# Minibinder substitutions against a tail assembly chaperone

The target was a tail assembly chaperone.

Target sequence: MREFTTSAKVAQQAGDGNKLPDVKFKLDKVEMTCRAPKDAQLAYLVAAASTSRTQEDQVAAVLDFFEQTLDPMSLRVFRKRLLDTDDEFDFSDAMGIFTHVVEEWSARPTGSGSDS

Starting binder: MKEIFTKETIRFLMLSLAIIHYRPRNKELAKAVAKRYAKIGYSEATKEYVKKNIPKLYRRIMKFIEKYSQ

Here is the predicted structure of the unmutated complex.
Amino acid sequence: MREFTTSAKVAQQAGDGNKLPDVKFKLDKVEMTCRAPKDAQLAYLVAAASTSRTQEDQVAAVLDFFEQTLDPMSLRVFRKRLLDTDDEFDFSDAMGIFTHVVEEWSARPTGSGSDS
Amino acid sequence: MKEIFTKETIRFLMLSLAIIHYRPRNKELAKAVAKRYAKIGYSEATKEYVKKNIPKLYRRIMKFIEKYSQ
């Protein structure tokens, strides 16, 4: 029987240069934080993009992404507004936030190569 | 009217995020995502939307996809 241990990142400590930064945004004056995802969270997102046949499945995958990456206070605000029948905050707004987060992450320097 | 969030636009954003994340961490995974994205395809409406609203993202991702999807 093979044992797998969740060990510390002893051999790899230079992750800051390769890791995406947290993204901050405001939702009605509330500062929100979307934390940098880890590899597994993106793998699930890719699977949803590749196998999803409906817009609803893809929206659900984006909402799941926020469930996993928003810090606890931000997630509480996010869910409260989405689940409130009287709140106008809805899927299109959540997708706008997702677009912003992707755009922010795309702006990080890549280091080498010709960009233009 | 709000944004157009079609299946293709959402898929573009999801795969773009994966490419952005994997490129510096695992280039082979980023290439695999690029190949998958090229196989799926996207409409002209989606291309026009992304080019207009987030042009730097579009250019970077499409260049990467074209380079590594072959």
């Amino acid at each position: 029987m093979r044992e797998f241990t969740t060990s510390a990142k002893v051999a790899q400590q230079a992750g800051d240069g390769n890791k995406l930064p947290d993204v901050k945004f405001k939702l009605d004056k509330v500062e929100m934080t979307c934390r940098a995802p880890k590899d597994a969270q993106l793998a699930y997102l890719v699977a949803a993009a590749s196998t999803s046949r409906t817009q609803e499945d893809q929206v659900a995958a984006v909402l799941d992404f926020f469930e996993q990456t928003l810090d606890p206070m931000s997630l509480r605000v996010f869910r409260k507004r989405l689940l409130d029948t009287d709140d106008e905050f809805d899927f299109s707004d959540a997708m706008g936030i997702f677009t912003h987060v992707v755009e922010e992450w795309s702006a990080r320097p890549t280091g080498s190569g010709s960009d233009s | 009217m709000k944004e157009i969030f079609t299946k293709e636009t959402i898929r573009f954003l999801m795969l773009s995020l994966a490419i952005i994340h994997y490129r510096p961490r695992n280039k082979e995974l980023a290439k695999a995502v690029a190949k998958r994205y090229a196989k799926i395809g996207y409409s002209e409406a989606t291309k026009e939307y992304v080019k207009k609203n987030i042009p730097k993202l579009y250019r970077r991702i499409m260049k990467f996809i074209e380079k590594y999807s072959q």

All structures and binding changes came from a computational model of the interface, not from measurement.

## Helix 1 and its flanking contacts

The first design, M14L, was predicted to bind more weakly than the starting binder. In the binder's first helix, M14 had packed against target L45, A48, A49 and Q58. The variant had no reliable modelled pose, but a branched leucine may have fitted these surroundings less easily than flexible methionine.

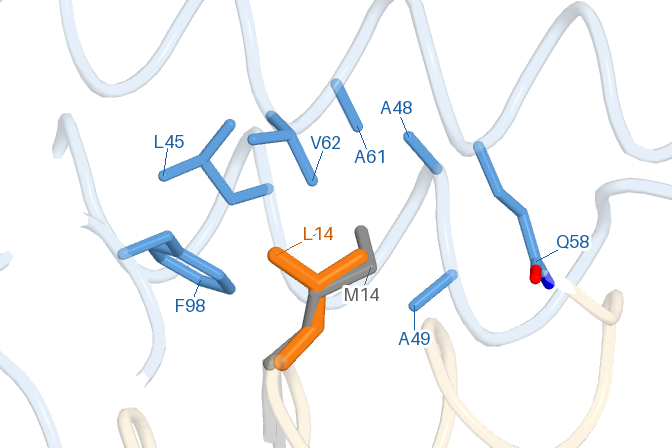
M14L near target L45, A48, A49 and Q58, with the old side chain gray, the new one orange and target residues blue. Throughout, dashed lines are the polar contacts of just the one model drawn; only those that persist from model to model count as bonds in the text.

With R25F and R36Q, computed binding went down. Binder R25 had formed a salt bridge with target D39, and R36, in helix 2, had hydrogen-bonded to target S50. Phenylalanine cannot pair with a carboxylate, and glutamine has less reach than arginine. Either could have mattered, and the variant's placement was uncertain.

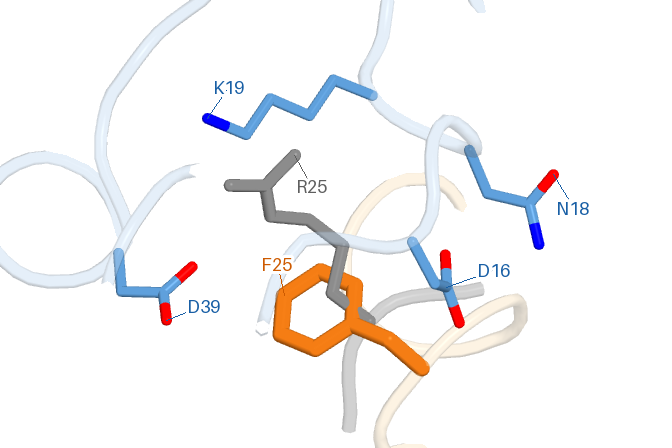
R25F beside target N18, K19 and D39.

F5Y with R25E also scored below the starting binder and could not be placed reliably. Binder F5, in the loop before helix 1, had rested on target S92 and M95, where tyrosine would add a hydroxyl. Glutamate at position 25 would face target D39 with a like charge, plausibly turning attraction into repulsion.

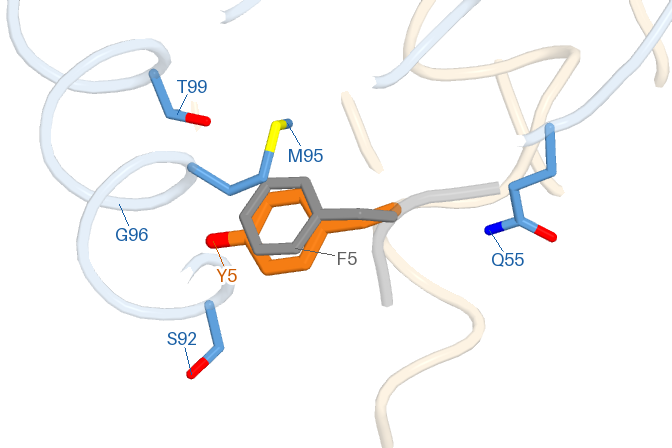
F5Y near target Q55, S92 and M95.

L17Q and I40N together were predicted to diminish binding. Binder L17 had sat among target L42, F65, F98, V102 and W105, while I40 in helix 2 only grazed target A49 and S50. No dependable pose emerged, although burying a polar amide in the hydrophobic site at position 17 was a plausible cost.

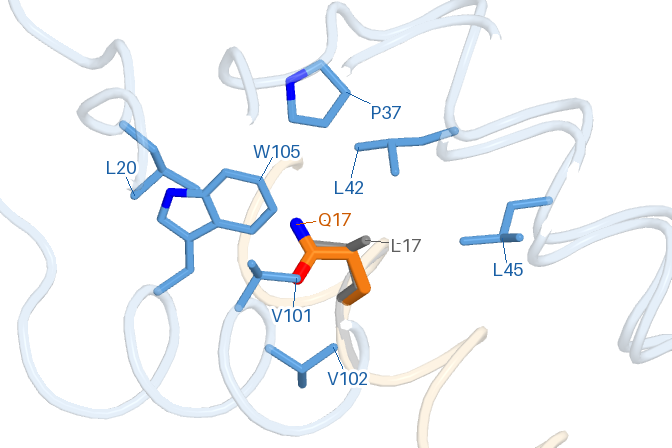
L17Q among target L42, L45, V102 and W105.

H21P with R60H gave a predicted loss and an unresolved binding mode. Binder H21 had lain against target P37, K38 and L42 and hydrogen-bonded to D39. Binder R60, in helix 4, had bonded to the backbone of target S106. Proline could have distorted helix 1, and histidine may have been too short to replace arginine.

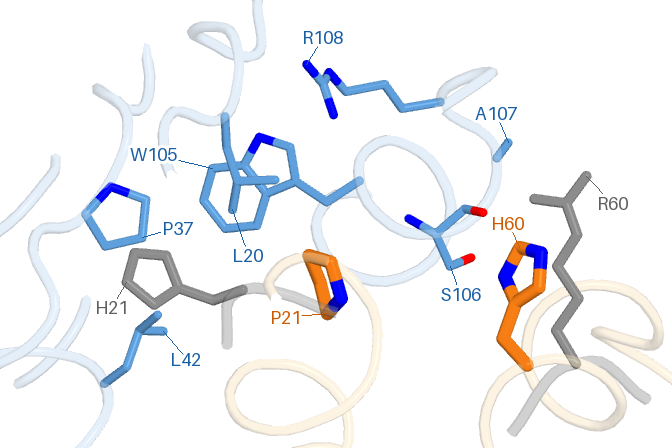
H21P and R60H with target P37, L42, W105 and S106.

Computed binding fell sharply with I10V and R60E, leaving no trustworthy pose. Binder I10 had packed on target Q58 and M95, which valine would cover less fully. Glutamate at position 60 could not donate a hydrogen bond to the target S106 backbone. The two effects could not be separated.

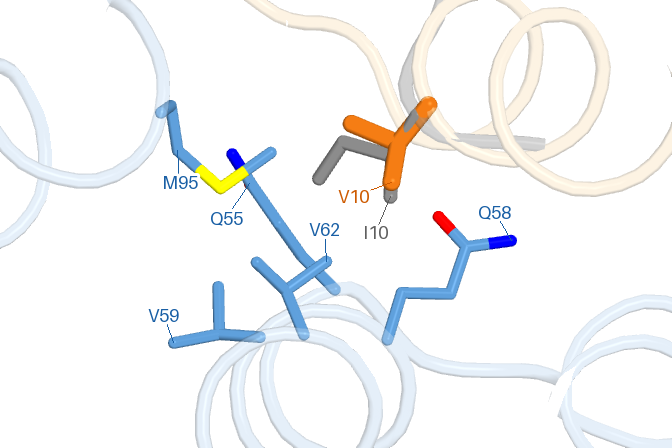
I10V near target Q55, Q58 and M95.

## The hydrophobic centre

M14L combined with L17A was predicted to bind more tightly than the starting binder and became the running best. Binder L14 kept methionine's partners and added target F98, while A17 only brushed target L42, L45, F98 and V102. Binder H21 gained target W105 but lost K38 and its bond to D39. Binder P24 reached target T110, and R25 bonded to the target P37 backbone.

Since M14L alone had been a predicted loss, L17A made the difference in this background. The smaller side chain may have made room for L14 and let the helix settle differently. Alanine was never tried alongside M14.

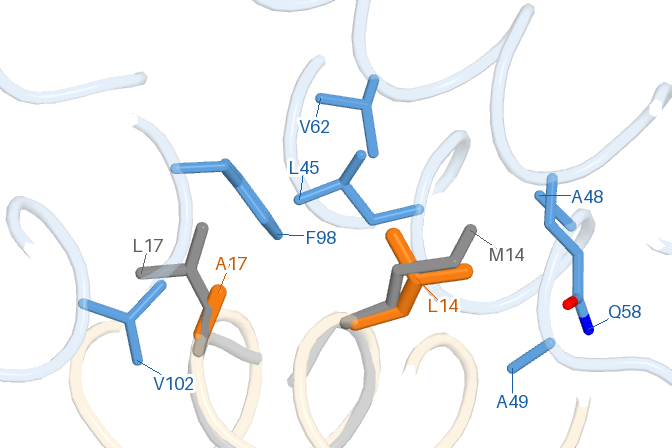
M14L and L17A with target L45, A49, F98 and V102.

L13A scored far below the running best, and the model could not position it with confidence. Binder L13 had packed against target F98 and T99. Alanine probably left that surface poorly covered, so the trimming that suited position 17 did not transfer one helical turn away.

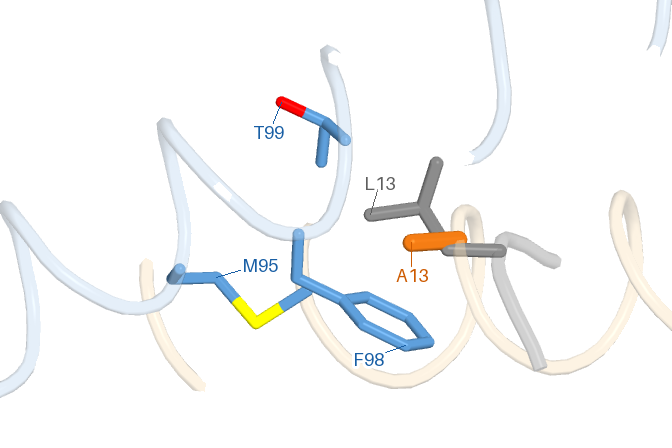
L13A facing target M95, F98 and T99.

L13Y with L57D brought a large predicted loss, again without a settled pose. Tyrosine may have been too bulky against target F98 and T99. In helix 4, aspartate put a charge where binder L57 had contacted hydrophobic target V102. Leucine remained the best-supported choice at position 13, although tyrosine was not tested alone.

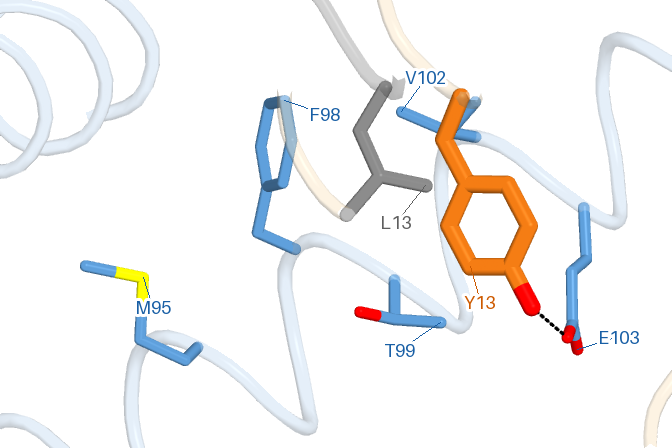
L13Y near target F98, T99 and V102.

K7E and L14I left computed binding about level, and neither was retained. Binder K7 had hydrogen-bonded to the backbone of target T51 and R53, whereas E7 simply packed on Q55. Binder I14 kept target L45, A49 and F98 and exchanged A48 and Q58 for V46 and V62. Binder H21 regained its bond to target D39 but left W105. These gains and losses may have cancelled.

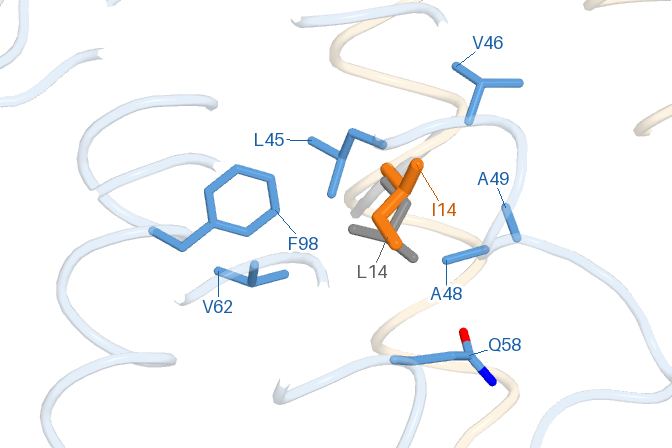
L14I among target L45, V46, A49, V62 and F98.

## Helix 2 and the margins of helix 1

V33M was predicted to diminish binding greatly. Binder V33, in helix 2, had packed against target V46. Methionine is also hydrophobic, so its extra length was the likelier problem, but the modelled complex was too uncertain to show whether it crowded the target or the binder itself.

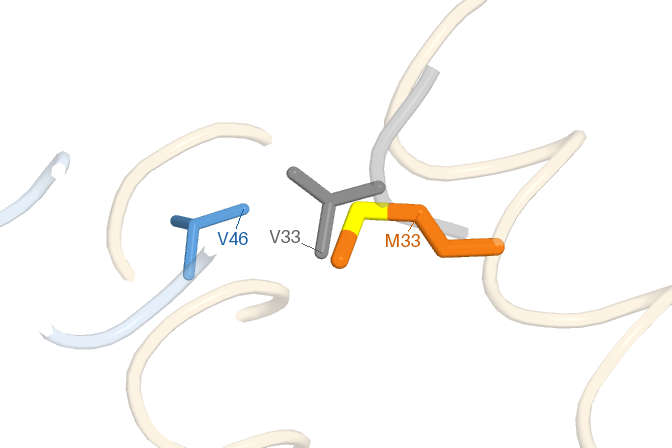
V33M next to target V46.

For F5M with R11N, computed binding dropped steeply and no credible pose was found. Binder F5 had rested on target M95, while R11 had packed on target A49 and bonded to its backbone. Methionine removed a flat aromatic face, and asparagine is both shorter than arginine and less suited to a helix. Either might have contributed.

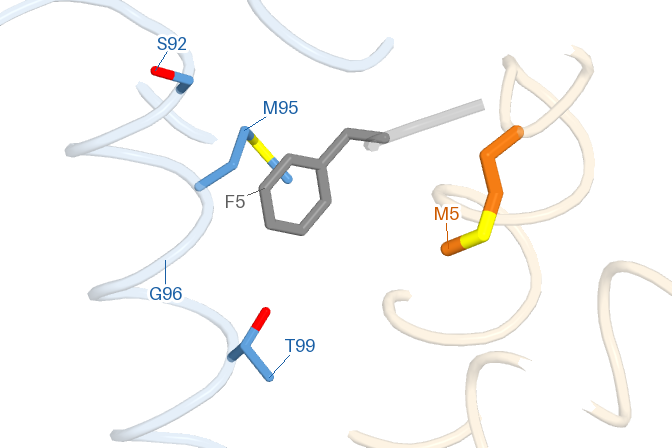
F5M, laid onto the earlier design's pose, near target S92, M95 and T99.

Y22W and R25F together scored far below the running best, with the binder's position in doubt. Binder Y22 had packed on target D39 and L42 and hydrogen-bonded to the backbone of D39 and A43. Tryptophan is larger and lacks tyrosine's hydroxyl. R25F removed the salt bridge to target D39, along with the bond to P37. Every design replacing R25 was a predicted loss, though each carried a second substitution.

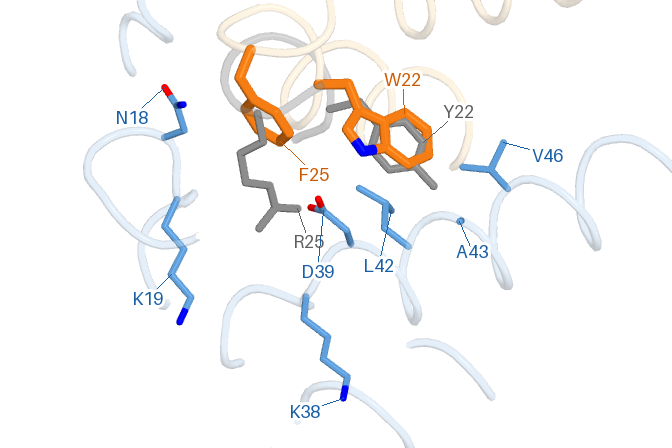
Y22W and R25F with target N18, D39, L42 and A43.

A large predicted loss followed L15M with N26Q. Binder L15 had contacted target V46 and A49, and N26, in the loop after helix 1, lay only loosely against target D39. Both substitutions lengthened a side chain without much altering its chemistry. With no reliable pose, the contacts did not explain the size of the drop.

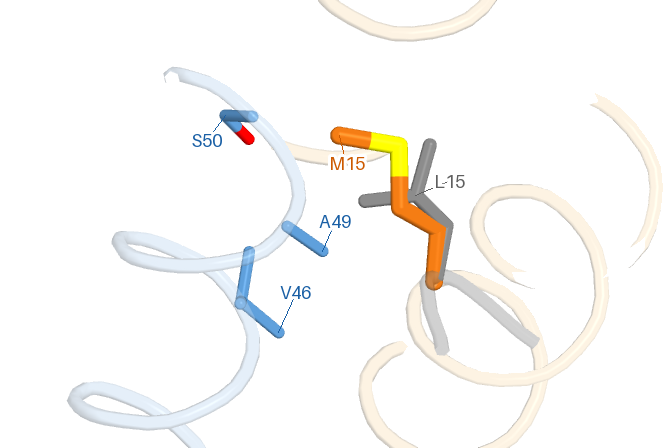
L15M beside target V46, A49 and S50.

## Around the target's E103–A107 segment

Computed binding went up with I20V, which was carried into the running best. Binder V20 packed on target W105 and S106, as isoleucine had. Binder A17 now packed against target V102, P24 met target L20, and R60 shifted its hydrogen bond from the backbone of target S106 to the side chain. Removing a methyl group may have let helix 1 sit closer.

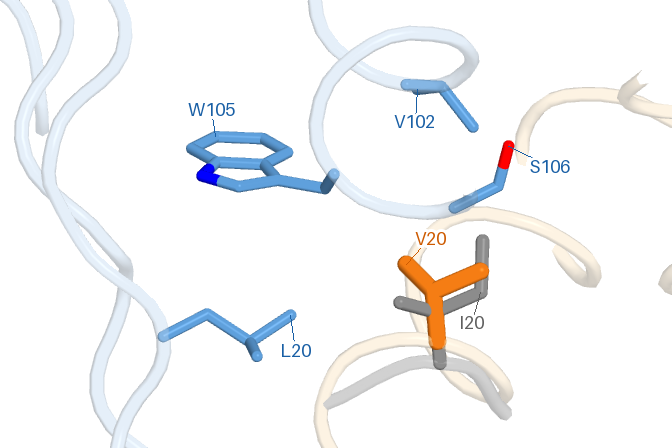
I20V against target L20, W105 and S106.

L15V with K56R was predicted to boost binding, and both joined the running best. Binder V15 gave up leucine's packing on target V46 and only skimmed A49. In helix 4, K56 had hardly reached target E103, whereas R56 packed on target A107. Binder I10 also gained target Q55, and I54 recovered contact with target E103. Arginine's longer reach may have helped, but neither substitution was tested alone.

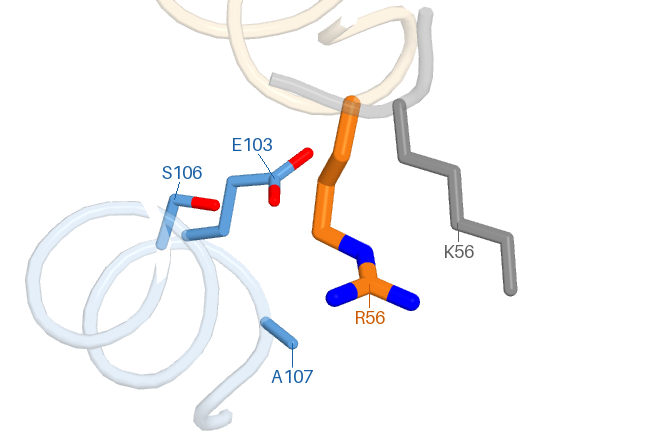
K56R near target E103, S106 and A107.

K7Q and R60K produced no clear change in computed binding and were not kept. Binder Q7 retained the bond to the target R53 backbone and the packing on Q55, but lost T51 and T54. Binder K60 still bonded to the target S106 backbone, though no longer to A107. Lysine may have succeeded in preserving this contact because, unlike the histidine and glutamate tried earlier, it is a long hydrogen-bond donor.

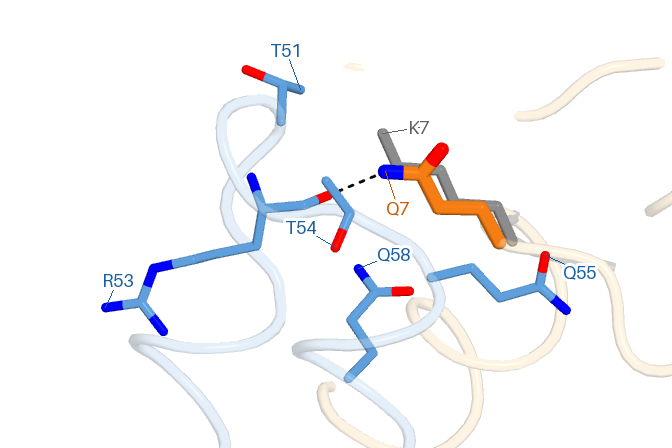
K7Q with target T51, R53, T54 and Q55.

V15L with L57A scored about the same as the running best, which stayed unchanged. Binder L15 restored packing on target V46 and A49. Binder A57 lost leucine's packing on target V102 and E103 but made a backbone hydrogen bond to E103. At the binder's N terminus, M1 and K2 picked up target S92. Leucine at position 57 thus appeared dispensable, at least with these compensating contacts.

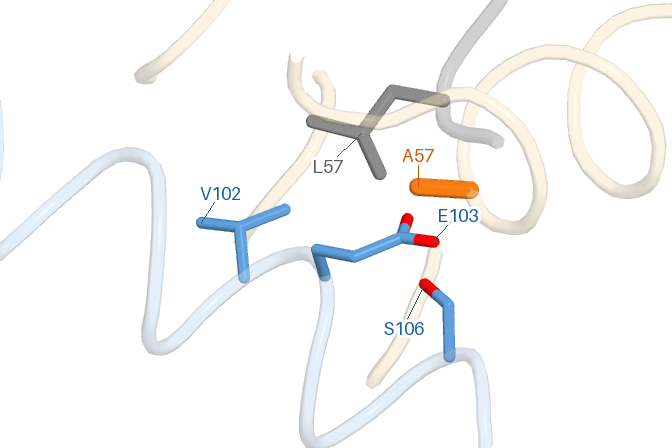
L57A near target V102, E103 and S106.

## What the predictions favor

The best design carried M14L, L15V, L17A, I20V and K56R. It was predicted to bind far more tightly than the starting binder, and its interface was modelled with confidence.

Final sequence: MKEIFTKETIRFLLVSAAIVHYRPRNKELAKAVAKRYAKIGYSEATKEYVKKNIPRLYRRIMKFIEKYSQ

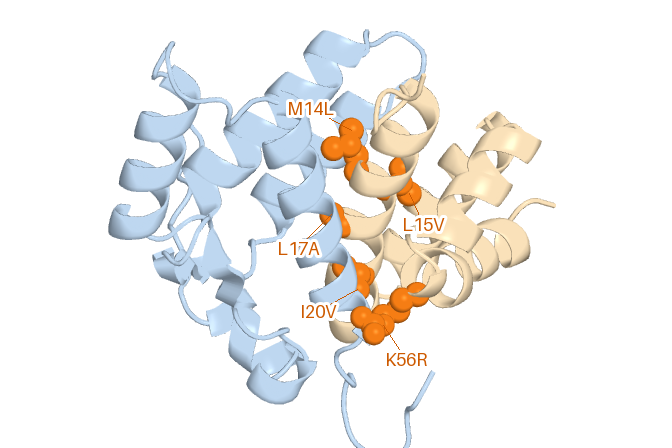
The final complex, with the target pale blue, the binder pale orange and the substituted side chains as orange spheres.

The predictions favor a closely fitted hydrophobic face on binder helix 1. Position 13 prefers leucine against target F98 and T99. Position 14 accepts leucine, and apparently isoleucine, against target L45, A49 and F98, provided position 17 is small, as with alanine. Position 20 prefers valine to isoleucine at target W105 and S106. Binder F5 and I10 cover target M95, and compact V33 suits target V46.

Around that face, the models support keeping binder Y22 for backbone hydrogen bonds to target D39 and A43, R25 for the D39 salt bridge, and H21 against target P37 and W105. They also support R56 near target A107 and arginine or lysine at position 60 near target S106. Binder positions 7, 15 and 57 appear more tolerant.

The clearest substitutions to avoid are alanine at binder position 13, methionine at 33, and leucine at 14 while L17 remains. Paired substitutions argue less directly against polar residues at 17, proline at 21, larger aromatics at 13 and 22, loss of the positive charge at 25, and acidic residues at 57 and 60.